Researcher: The target is Tetratrico peptide repeat group 5 domain-containing protein, perhaps one domain of it. The binder is a nanobody, numbered sequentially along the chain shown.

Target sequence: MTTPEWEARLAAVWASIDERDATDFRQAITDVTAELPDGDPDGTFERAAAFDSTGSSDLAIPLYERALAAGLTGERRRRAVIQMASSLRNLGRSPESVALLTVELAAGSDHLDDAVKTVLALALTDVGREREAVAIAVGALARHLPRYQRSMANYARLLVESDIEEEPESPMRTLSPSHPDPSAEV

Starting nanobody: QVQLQESGGGLVQAGGSLRLSCAVSGSFFKVLFYDWYRQAPGKQRELVASLGVLGFTDYADSVKGRFTITRDNAKNTVYLQMNSLKPEDTAVYYCHALVVFTRGPLSSEDYWGQGTQVTVSS

Predicted structure:
């Protein structure tokens, strides 16, 4: 667990990103994260983010994976998934991005949910699933509209619901799916 | 490694029904998407039905209302229920899956079945 003092030093290094070249910035992040124990997931995350922010998405991805495997938690965990998914897209690995973000979308709810949905929509487009991409993007946008929130959320949902061929002889049915088939794992 | 095995093809009279199955076998994977394609002699392979991560299904116009794609995640199996079959549905049907591996470094791969023949006689 990091301290407020360490977080303040880290923030100062991040604030300097435009004042340093990429190698100097990554070294400054390495130096401040070296204050943490070897393998610390927060330190590993910050080193990954430094590569990502300085144009080296290919080097960031293994570090994001390591940070997550080391038990990264909290907002950094959410950011690691989102940022790794975006880096995967940048490298033409959009199927892996979709897989990560689909799992993450099912995992919880916080202020980053719309970031998850936005990157997922972009990645779905890259793999040729544009209707699903529009559904997730419009669904995420709906609650931010000044009006039409309910109708737009409904239209987004209907884009991905199949036409259901109802049996004409059963006008009322009670369906009780005891074992729903989860599709969230990717 | 992952393998796809199609079954359920055969000869059927016009107006009849068939159910194709495609079982995906292997270890430490998840299927991201399932598709069914078909190829009639002398024609290009065409998408018939697809099933995406969000549960979206899509169908070629020529099969809408007659074909239904479904899945059983416990068996890693996708199905194509084909009703009201017409002679123009005669083709080799191919299963396609995009797979993400759940052990080791994150990676993905496309897999195709060998195809199963569907013949609709008049």
């Amino acid at each position: 667990m990091t301290t407020p003092e360490w977080e303040a030093r880290l923030a100062a290094v991040w604030a300097s990103i435009d004042e340093r070249d990429a190698t100097d910035f990554r070294q400054a992040i390495t130096d401040v994260t070296a204050e943490l124990p070897d393998g610390d997931p927060d330190g590993t995350f910050e080193r990954a983010a430094a590569f990502d922010s300085t144009g080296s998405s290919d080097l960031a991805i293994p570090l994001y994976e390591r940070a997550l495997a080391a038990g990264l938690t909290g907002e950094r965990r959410r950011r690691a998934v989102i940022q790794m998914a975006s880096s995967l897209r940048n490298l033409g690995r959009s199927p892996e991005s979709v897989a990560l973000l689909t799992v993450e979308l099912a995992a919880g709810s916080d202020h980053l949910d719309d970031a998850v949905k936005t990157v997922l929509a972009l990645a779905l487009t890259d793999v040729g699933r544009e209707r699903e991409a529009v559904a997730i993007a419009v669904g995420a946008l709906a609650r931010h509209l000044p009006r039409y929130q309910r109708s737009m959320a409904n239209y987004a949902r209907l884009l991905v619901e199949s036409d259901i061929e109802e049996e004409p002889e059963s006008p009322m049915r009670t369906l009780s799916p005891s074992h729903p088939d989860p599709s969230a794992e990717v | 490694q992952v393998q796809l095995q199609e079954s359920g093809g055969g000869l059927v009279q016009a107006g009849g029904s068939l159910r194709l199955s495609c079982a995906v076998s292997g270890s430490f994977f998840k299927v991201l998407f399932y598709d069914w394609y078909r190829q009639a002699p002398g024609k290009q392979r065409e998408l018939v039905a697809s099933l995406g991560v969000l549960g979206f299904t899509d169908y070629a116009d020529s099969v809408k209302g007659r074909f239904t794609i479904t899945r059983d995640n416990a068996k890693n199996t996708v199905y194509l229920q084909m009703n009201s079959l017409k002679p123009e549905d005669t083709a080799v049907y191919y299963c396609h899956a995009l797979v993400v591996f759940t052990r080791g470094p994150l990676s993905s791969e496309d897999y195709w079945g060998q195809g199963t023949q569907v013949t609709v006689s008049s």

Modeller: Structures and outcomes here are all computed by a structural model, not measured: the effects are likely, but nobody has verified them.

Researcher: Take V100T first, in CDR3. What does this swap do to the starting design?

Modeller: It is predicted to impair binding, so the starting design remains the incumbent. V100 packs against the target's A99, a small nonpolar contact. The model finds no reliable placement for T100, so its contacts can't be read. Threonine is close to valine in size but more polar, which probably suits this greasy spot less well.

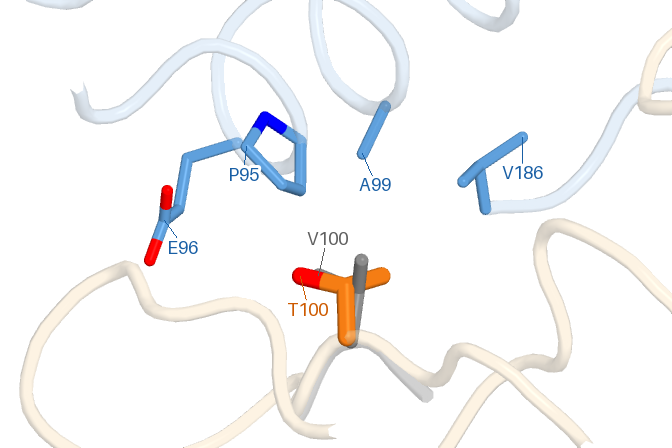
V100T, with the old side chain in gray, the new one in orange and the target's P95, E96, A99 and V186 in blue, the variant laid onto the earlier design's pose. Here and below, any dashes link polar atoms that lie close in one sampled model; the text goes by what most predictions agree on, which may be fewer bonds.

Researcher: Next, a variant with two swaps, L32F in CDR1 and T57N in CDR2. How does the pair fare?

Modeller: The pair is expected to reduce affinity, and the incumbent stays. L32 sits among the target's P95, V98 and V186, while T57 has no steady contact with the target. Neither new residue is placed with confidence. The bulkier aromatic ring at 32 may fit poorly between those side chains, but the swaps come together, so the blame can't be assigned.

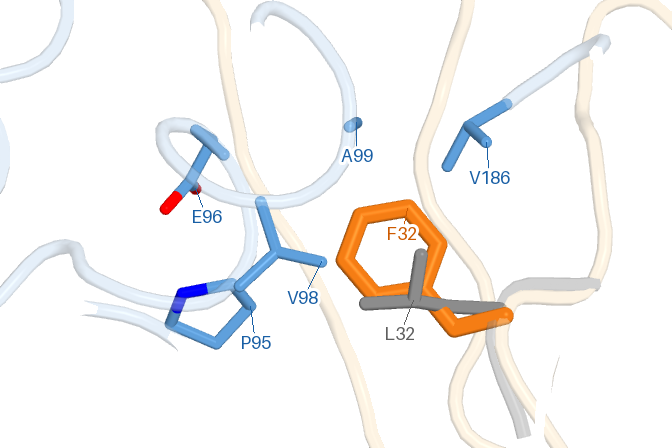
L32F, with the target's P95, E96, V98, A99 and V186, the variant laid onto the earlier design's pose.

Researcher: Position 32 again, now L32I, together with S108H in CDR3. Where does that lead?

Modeller: This variant is predicted to improve binding and becomes the new incumbent. I32 now rests on the target's V98 and A99, no longer touching P95 or V186. S108 makes backbone and side-chain hydrogen bonds to the target's E96; H108 keeps a hydrogen bond to E96 and adds packing against R93 and P95. The whole pose shifts as well: D35 gives up its salt bridge with the target's R129, and V53 its backbone hydrogen bond to E132, while K30, L54 and V100 gain contacts. Histidine's larger surface may help at 108, though the two swaps can't be separated.

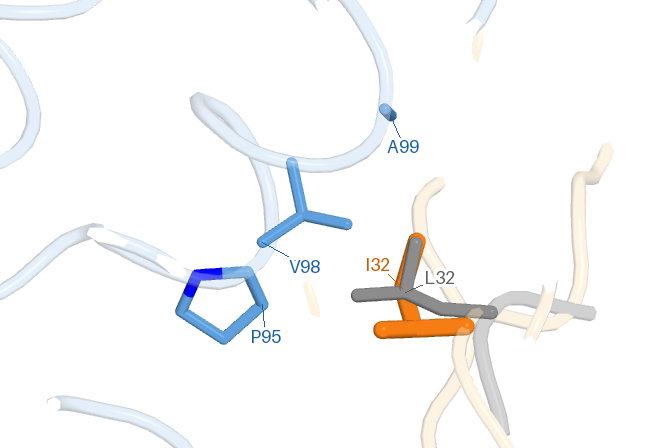
L32I, with the target's P95, V98 and A99, the old binder laid onto the new pose.

Researcher: On that incumbent, D58I in CDR2 plus L98A in CDR3?

Modeller: Binding is predicted to be impaired badly, so the incumbent holds. D58 has no steady target contact at this stage, whereas L98 packs against the target's P95 and V127. The new residues have no dependable placement. Cutting leucine down to alanine removes most of the nonpolar surface at 98, a likely contributor, but D58I may share the blame.

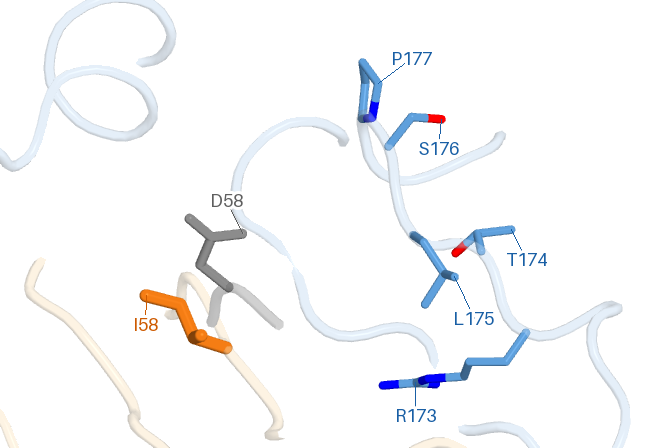
D58I, with the target's R173, T174, L175, S176 and P177.

Researcher: Now a single swap in CDR1, K30L. Does the charge matter there?

Modeller: Losing it looks favorable: K30L is expected to enhance affinity, and it is carried forward as the incumbent. K30 lies against the target's A99 and T102; L30 keeps only A99, and the pose shifts. So the gain doesn't come from more contacts at this position. A plausible reason is that an uncharged, greasy side chain is better matched to alanine than a lysine is.

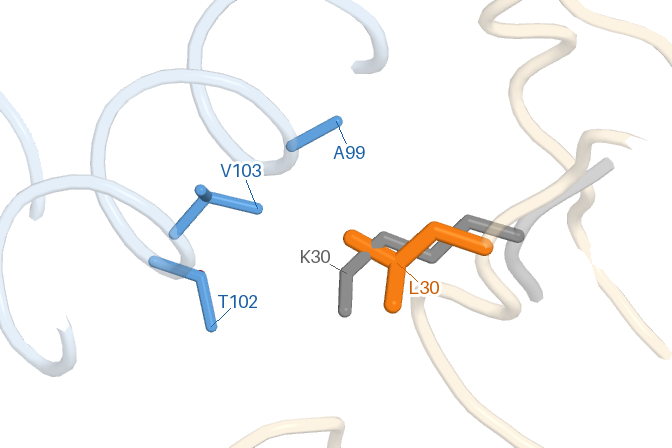
K30L, with the target's A99, T102 and V103.

Researcher: And P105Q, in CDR3?

Modeller: Predicted binding is essentially unchanged, and the incumbent stays. P105 only grazes the target's E65, and Q105 does the same. Some contacts appear elsewhere, with F29 reaching A99 and V103 and L30 reaching T102, yet they bring no predicted benefit. Position 105 seems to sit at the edge of the interface, where a change of side chain counts for little.

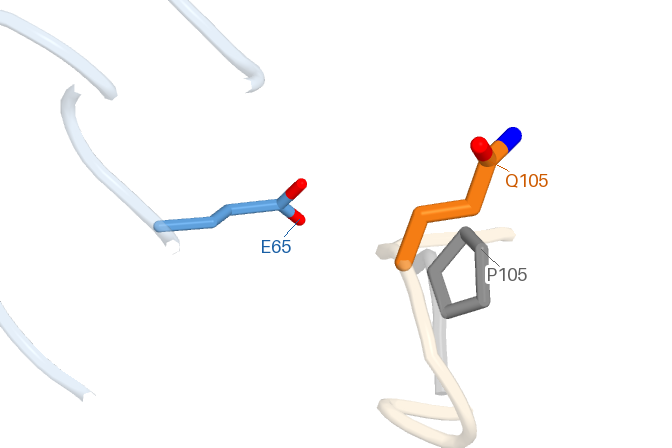
P105Q, with the target's E65.

Researcher: Back to position 100, this time with V100H. What happens?

Modeller: A large drop in affinity is expected, so the swap isn't kept. In the incumbent, V100 packs against the target's P95, E96 and A99, more than it touches in the starting design. H100 can't be placed with confidence. Histidine is bulkier and more polar than valine; since the similarly sized but polar threonine also does worse here, polarity is the likelier shared problem.

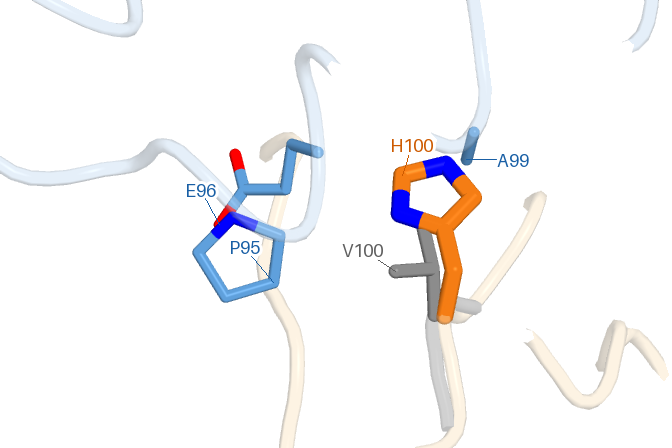
V100H, with the target's P95, E96 and A99, the variant laid onto the earlier design's pose.

Researcher: What about I32L with S50N, one swap in CDR1 and one in CDR2?

Modeller: Together they are predicted to impair binding severely, and the incumbent stands. The contacts don't explain why. L32 still packs on the target's V98 and A99 and even adds P95, while N50 keeps the hydrogen bond that S50 makes to R129. The pose does shift, but which swap is responsible remains open.

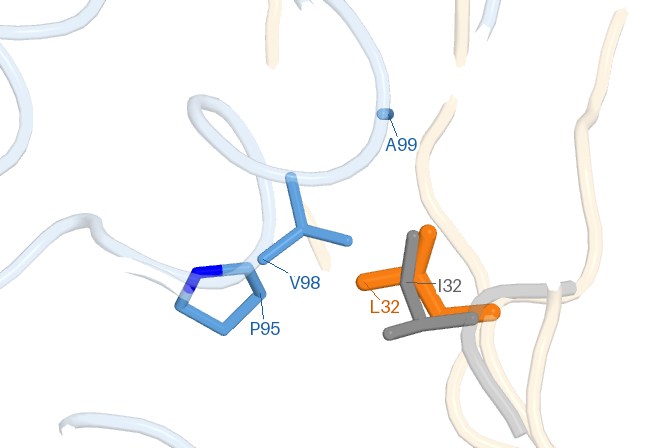
I32L, with the target's P95, V98 and A99.

Researcher: Does a larger aromatic help at position 56? The swap is F56W, in CDR2.

Modeller: It makes no real difference to predicted binding, so F56 remains in the incumbent. Both side chains pack against the target's E132 and V160, although the pose shifts. Tryptophan and phenylalanine are both large, flat and mostly nonpolar, which probably makes them interchangeable here.

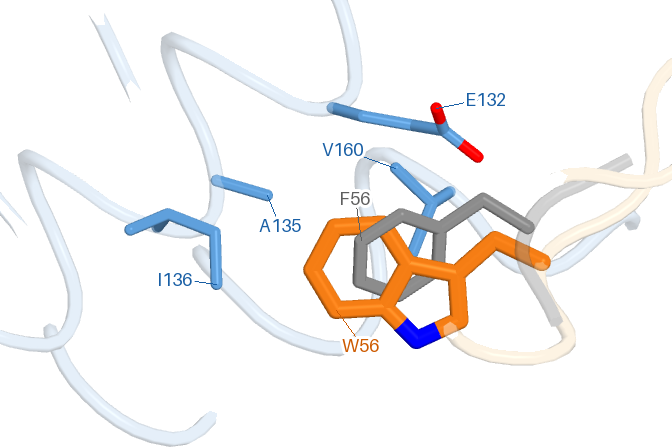
F56W, with the target's E132, A135, I136 and V160.

Researcher: And I32Y, by itself?

Modeller: This one is expected to reduce affinity sharply, and I32 is retained. I32 packs on the target's V98 and A99; Y32 has no trustworthy placement. Tyrosine brings both a bulky ring and a polar hydroxyl to a nonpolar patch, and either could be at fault.

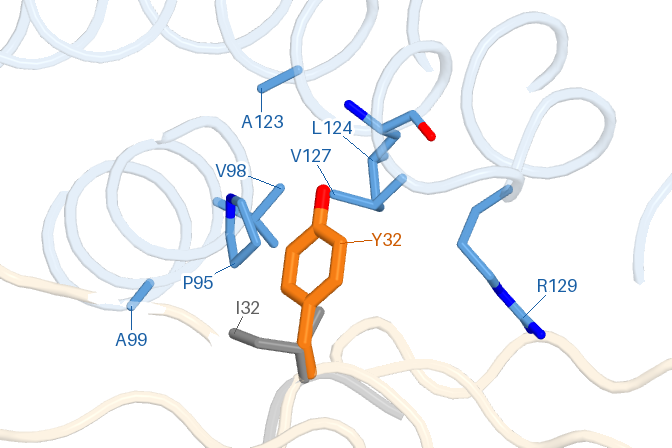
I32Y, with the target's P95, V98, A99, A123, L124, V127 and R129, the variant laid onto the earlier design's pose.

Researcher: Next door in CDR1, F33I. What does trading the ring for a branched chain do?

Modeller: The swap is predicted to improve binding, and this variant takes over as the incumbent. F33 packs only on the target's R129, while I33 touches both V127 and R129. With the accompanying shift in pose, I32 regains P95 and D58 forms a salt bridge with R129. The smaller nonpolar side chain seems to suit V127, though the gains elsewhere may matter as much.

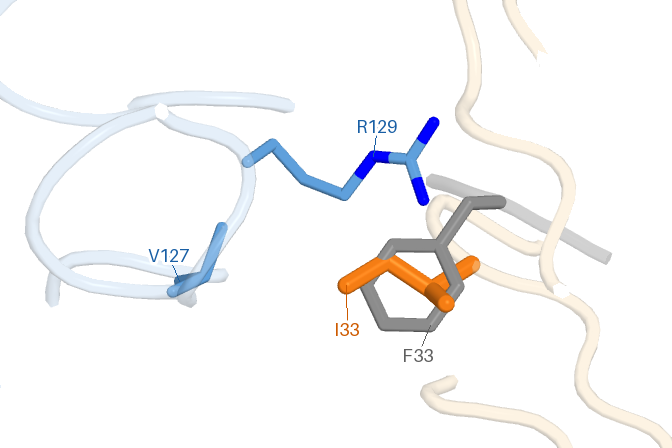
F33I, with the target's V127 and R129.

Researcher: S50Q, in CDR2, keeps a polar group but lengthens the side chain. Is that tolerated?

Modeller: It isn't: binding is predicted to be much weaker, and the incumbent stays. S50 makes a hydrogen bond to the target's R129, but Q50 has no steady contact with the target, and the pose moves. Glutamine could hydrogen-bond in principle, so its extra length is the likely difficulty.

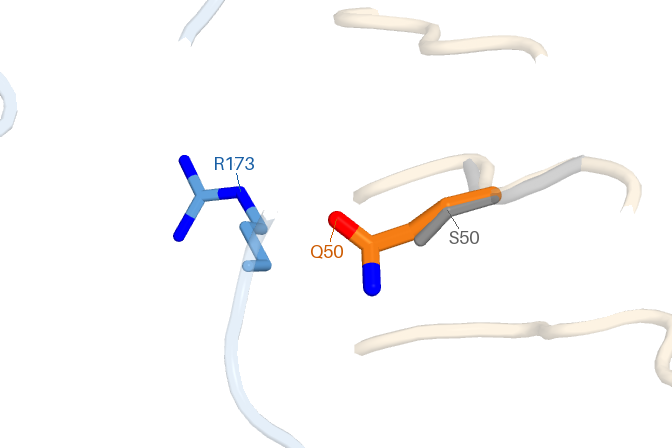
S50Q, with the target's R173, the old binder laid onto the new pose.

Researcher: Could position 33 take a polar side chain, as in I33Q?

Modeller: That is expected to reduce affinity, so I33 stays in the incumbent. I33 packs firmly on the target's V127 and R129; Q33 merely brushes both. Glutamine's polar end is presumably a poor partner for V127.

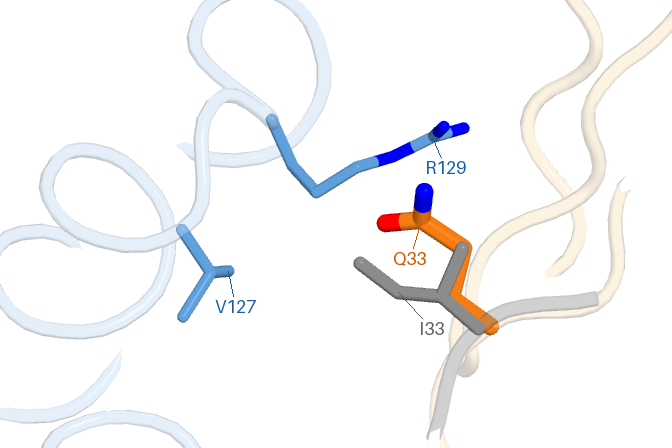
I33Q, with the target's V127 and R129.

Researcher: Now two CDR3 swaps in one variant, L98V and L106Y?

Modeller: The combination is predicted to impair binding strongly, leaving the incumbent in place. L98 packs on the target's P95. L106 packs on E96, and its backbone hydrogen-bonds to R93. Neither replacement is placed reliably. Valine offers less nonpolar surface than leucine, and tyrosine adds bulk and polarity, but the two effects can't be told apart.

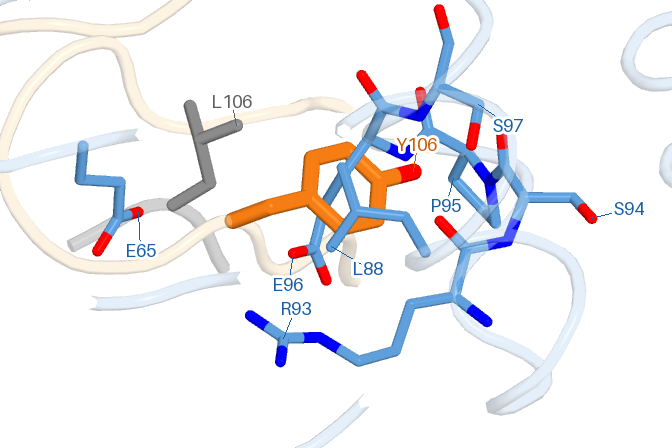
L106Y, with the target's E65, L88, R93, S94, P95, E96 and S97, the variant laid onto the earlier design's pose.

Researcher: And R103G with D110H, also in CDR3?

Modeller: Predicted affinity barely moves, and the incumbent is unchanged. None of the four residues, old or new, has a steady contact with the target, which likely explains why even changes of charge pass unnoticed.

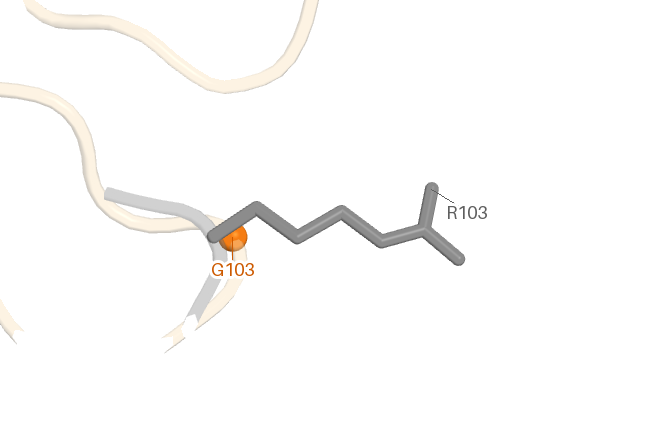
R103G, with no target residue close enough to be drawn.

Researcher: Which design comes out best overall, then?

Modeller: The one carrying K30L, L32I, F33I and S108H, with predicted binding far better than the starting design's.

Final nanobody: QVQLQESGGGLVQAGGSLRLSCAVSGSFFLVIIYDWYRQAPGKQRELVASLGVLGFTDYADSVKGRFTITRDNAKNTVYLQMNSLKPEDTAVYYCHALVVFTRGPLSHEDYWGQGTQVTVSS

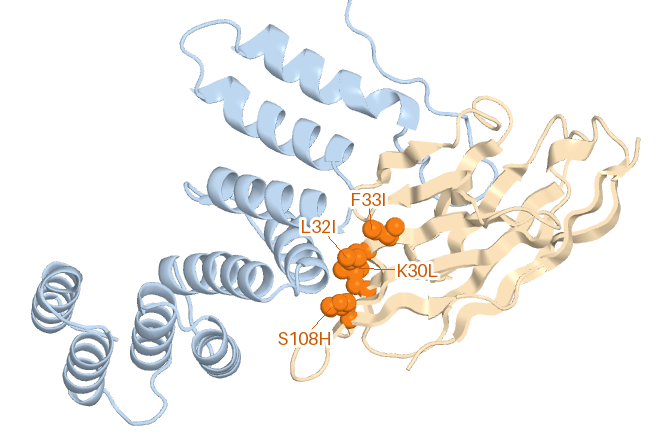
The whole final complex, with the target in pale blue, the binder in pale orange and the side chains at K30L, L32I, F33I and S108H as orange spheres.

Researcher: What does this target want from a binder?

Modeller: The predictions favor a nonpolar CDR1 surface. Leucine at 30 covers A99, isoleucine at 32 meets P95, V98 and A99, and isoleucine at 33 meets V127 and R129. Tyrosine at 32 and glutamine at 33 are best avoided; phenylalanine and leucine at 32 look doubtful, but each is tried only alongside another swap.

In CDR3, valine at 100 should stay, since threonine and histidine both do worse against P95, E96 and A99. Leucines at 98 and 106 are the safer choice, though their replacements are never tested alone. Histidine at 108 pairs well with E96 in the model, but its own share of the gain is unproven.

In CDR2, a short polar serine at 50 suits R129, and glutamine there is to be avoided. A large aromatic at 56 covers E132 and V160, whether phenylalanine or tryptophan. Aspartate at 58 can pair with R129, although it also sits near the like-charged D163. Positions 103, 105 and 110 offer little leverage in these predictions, so changes are better spent on the residues that touch the target.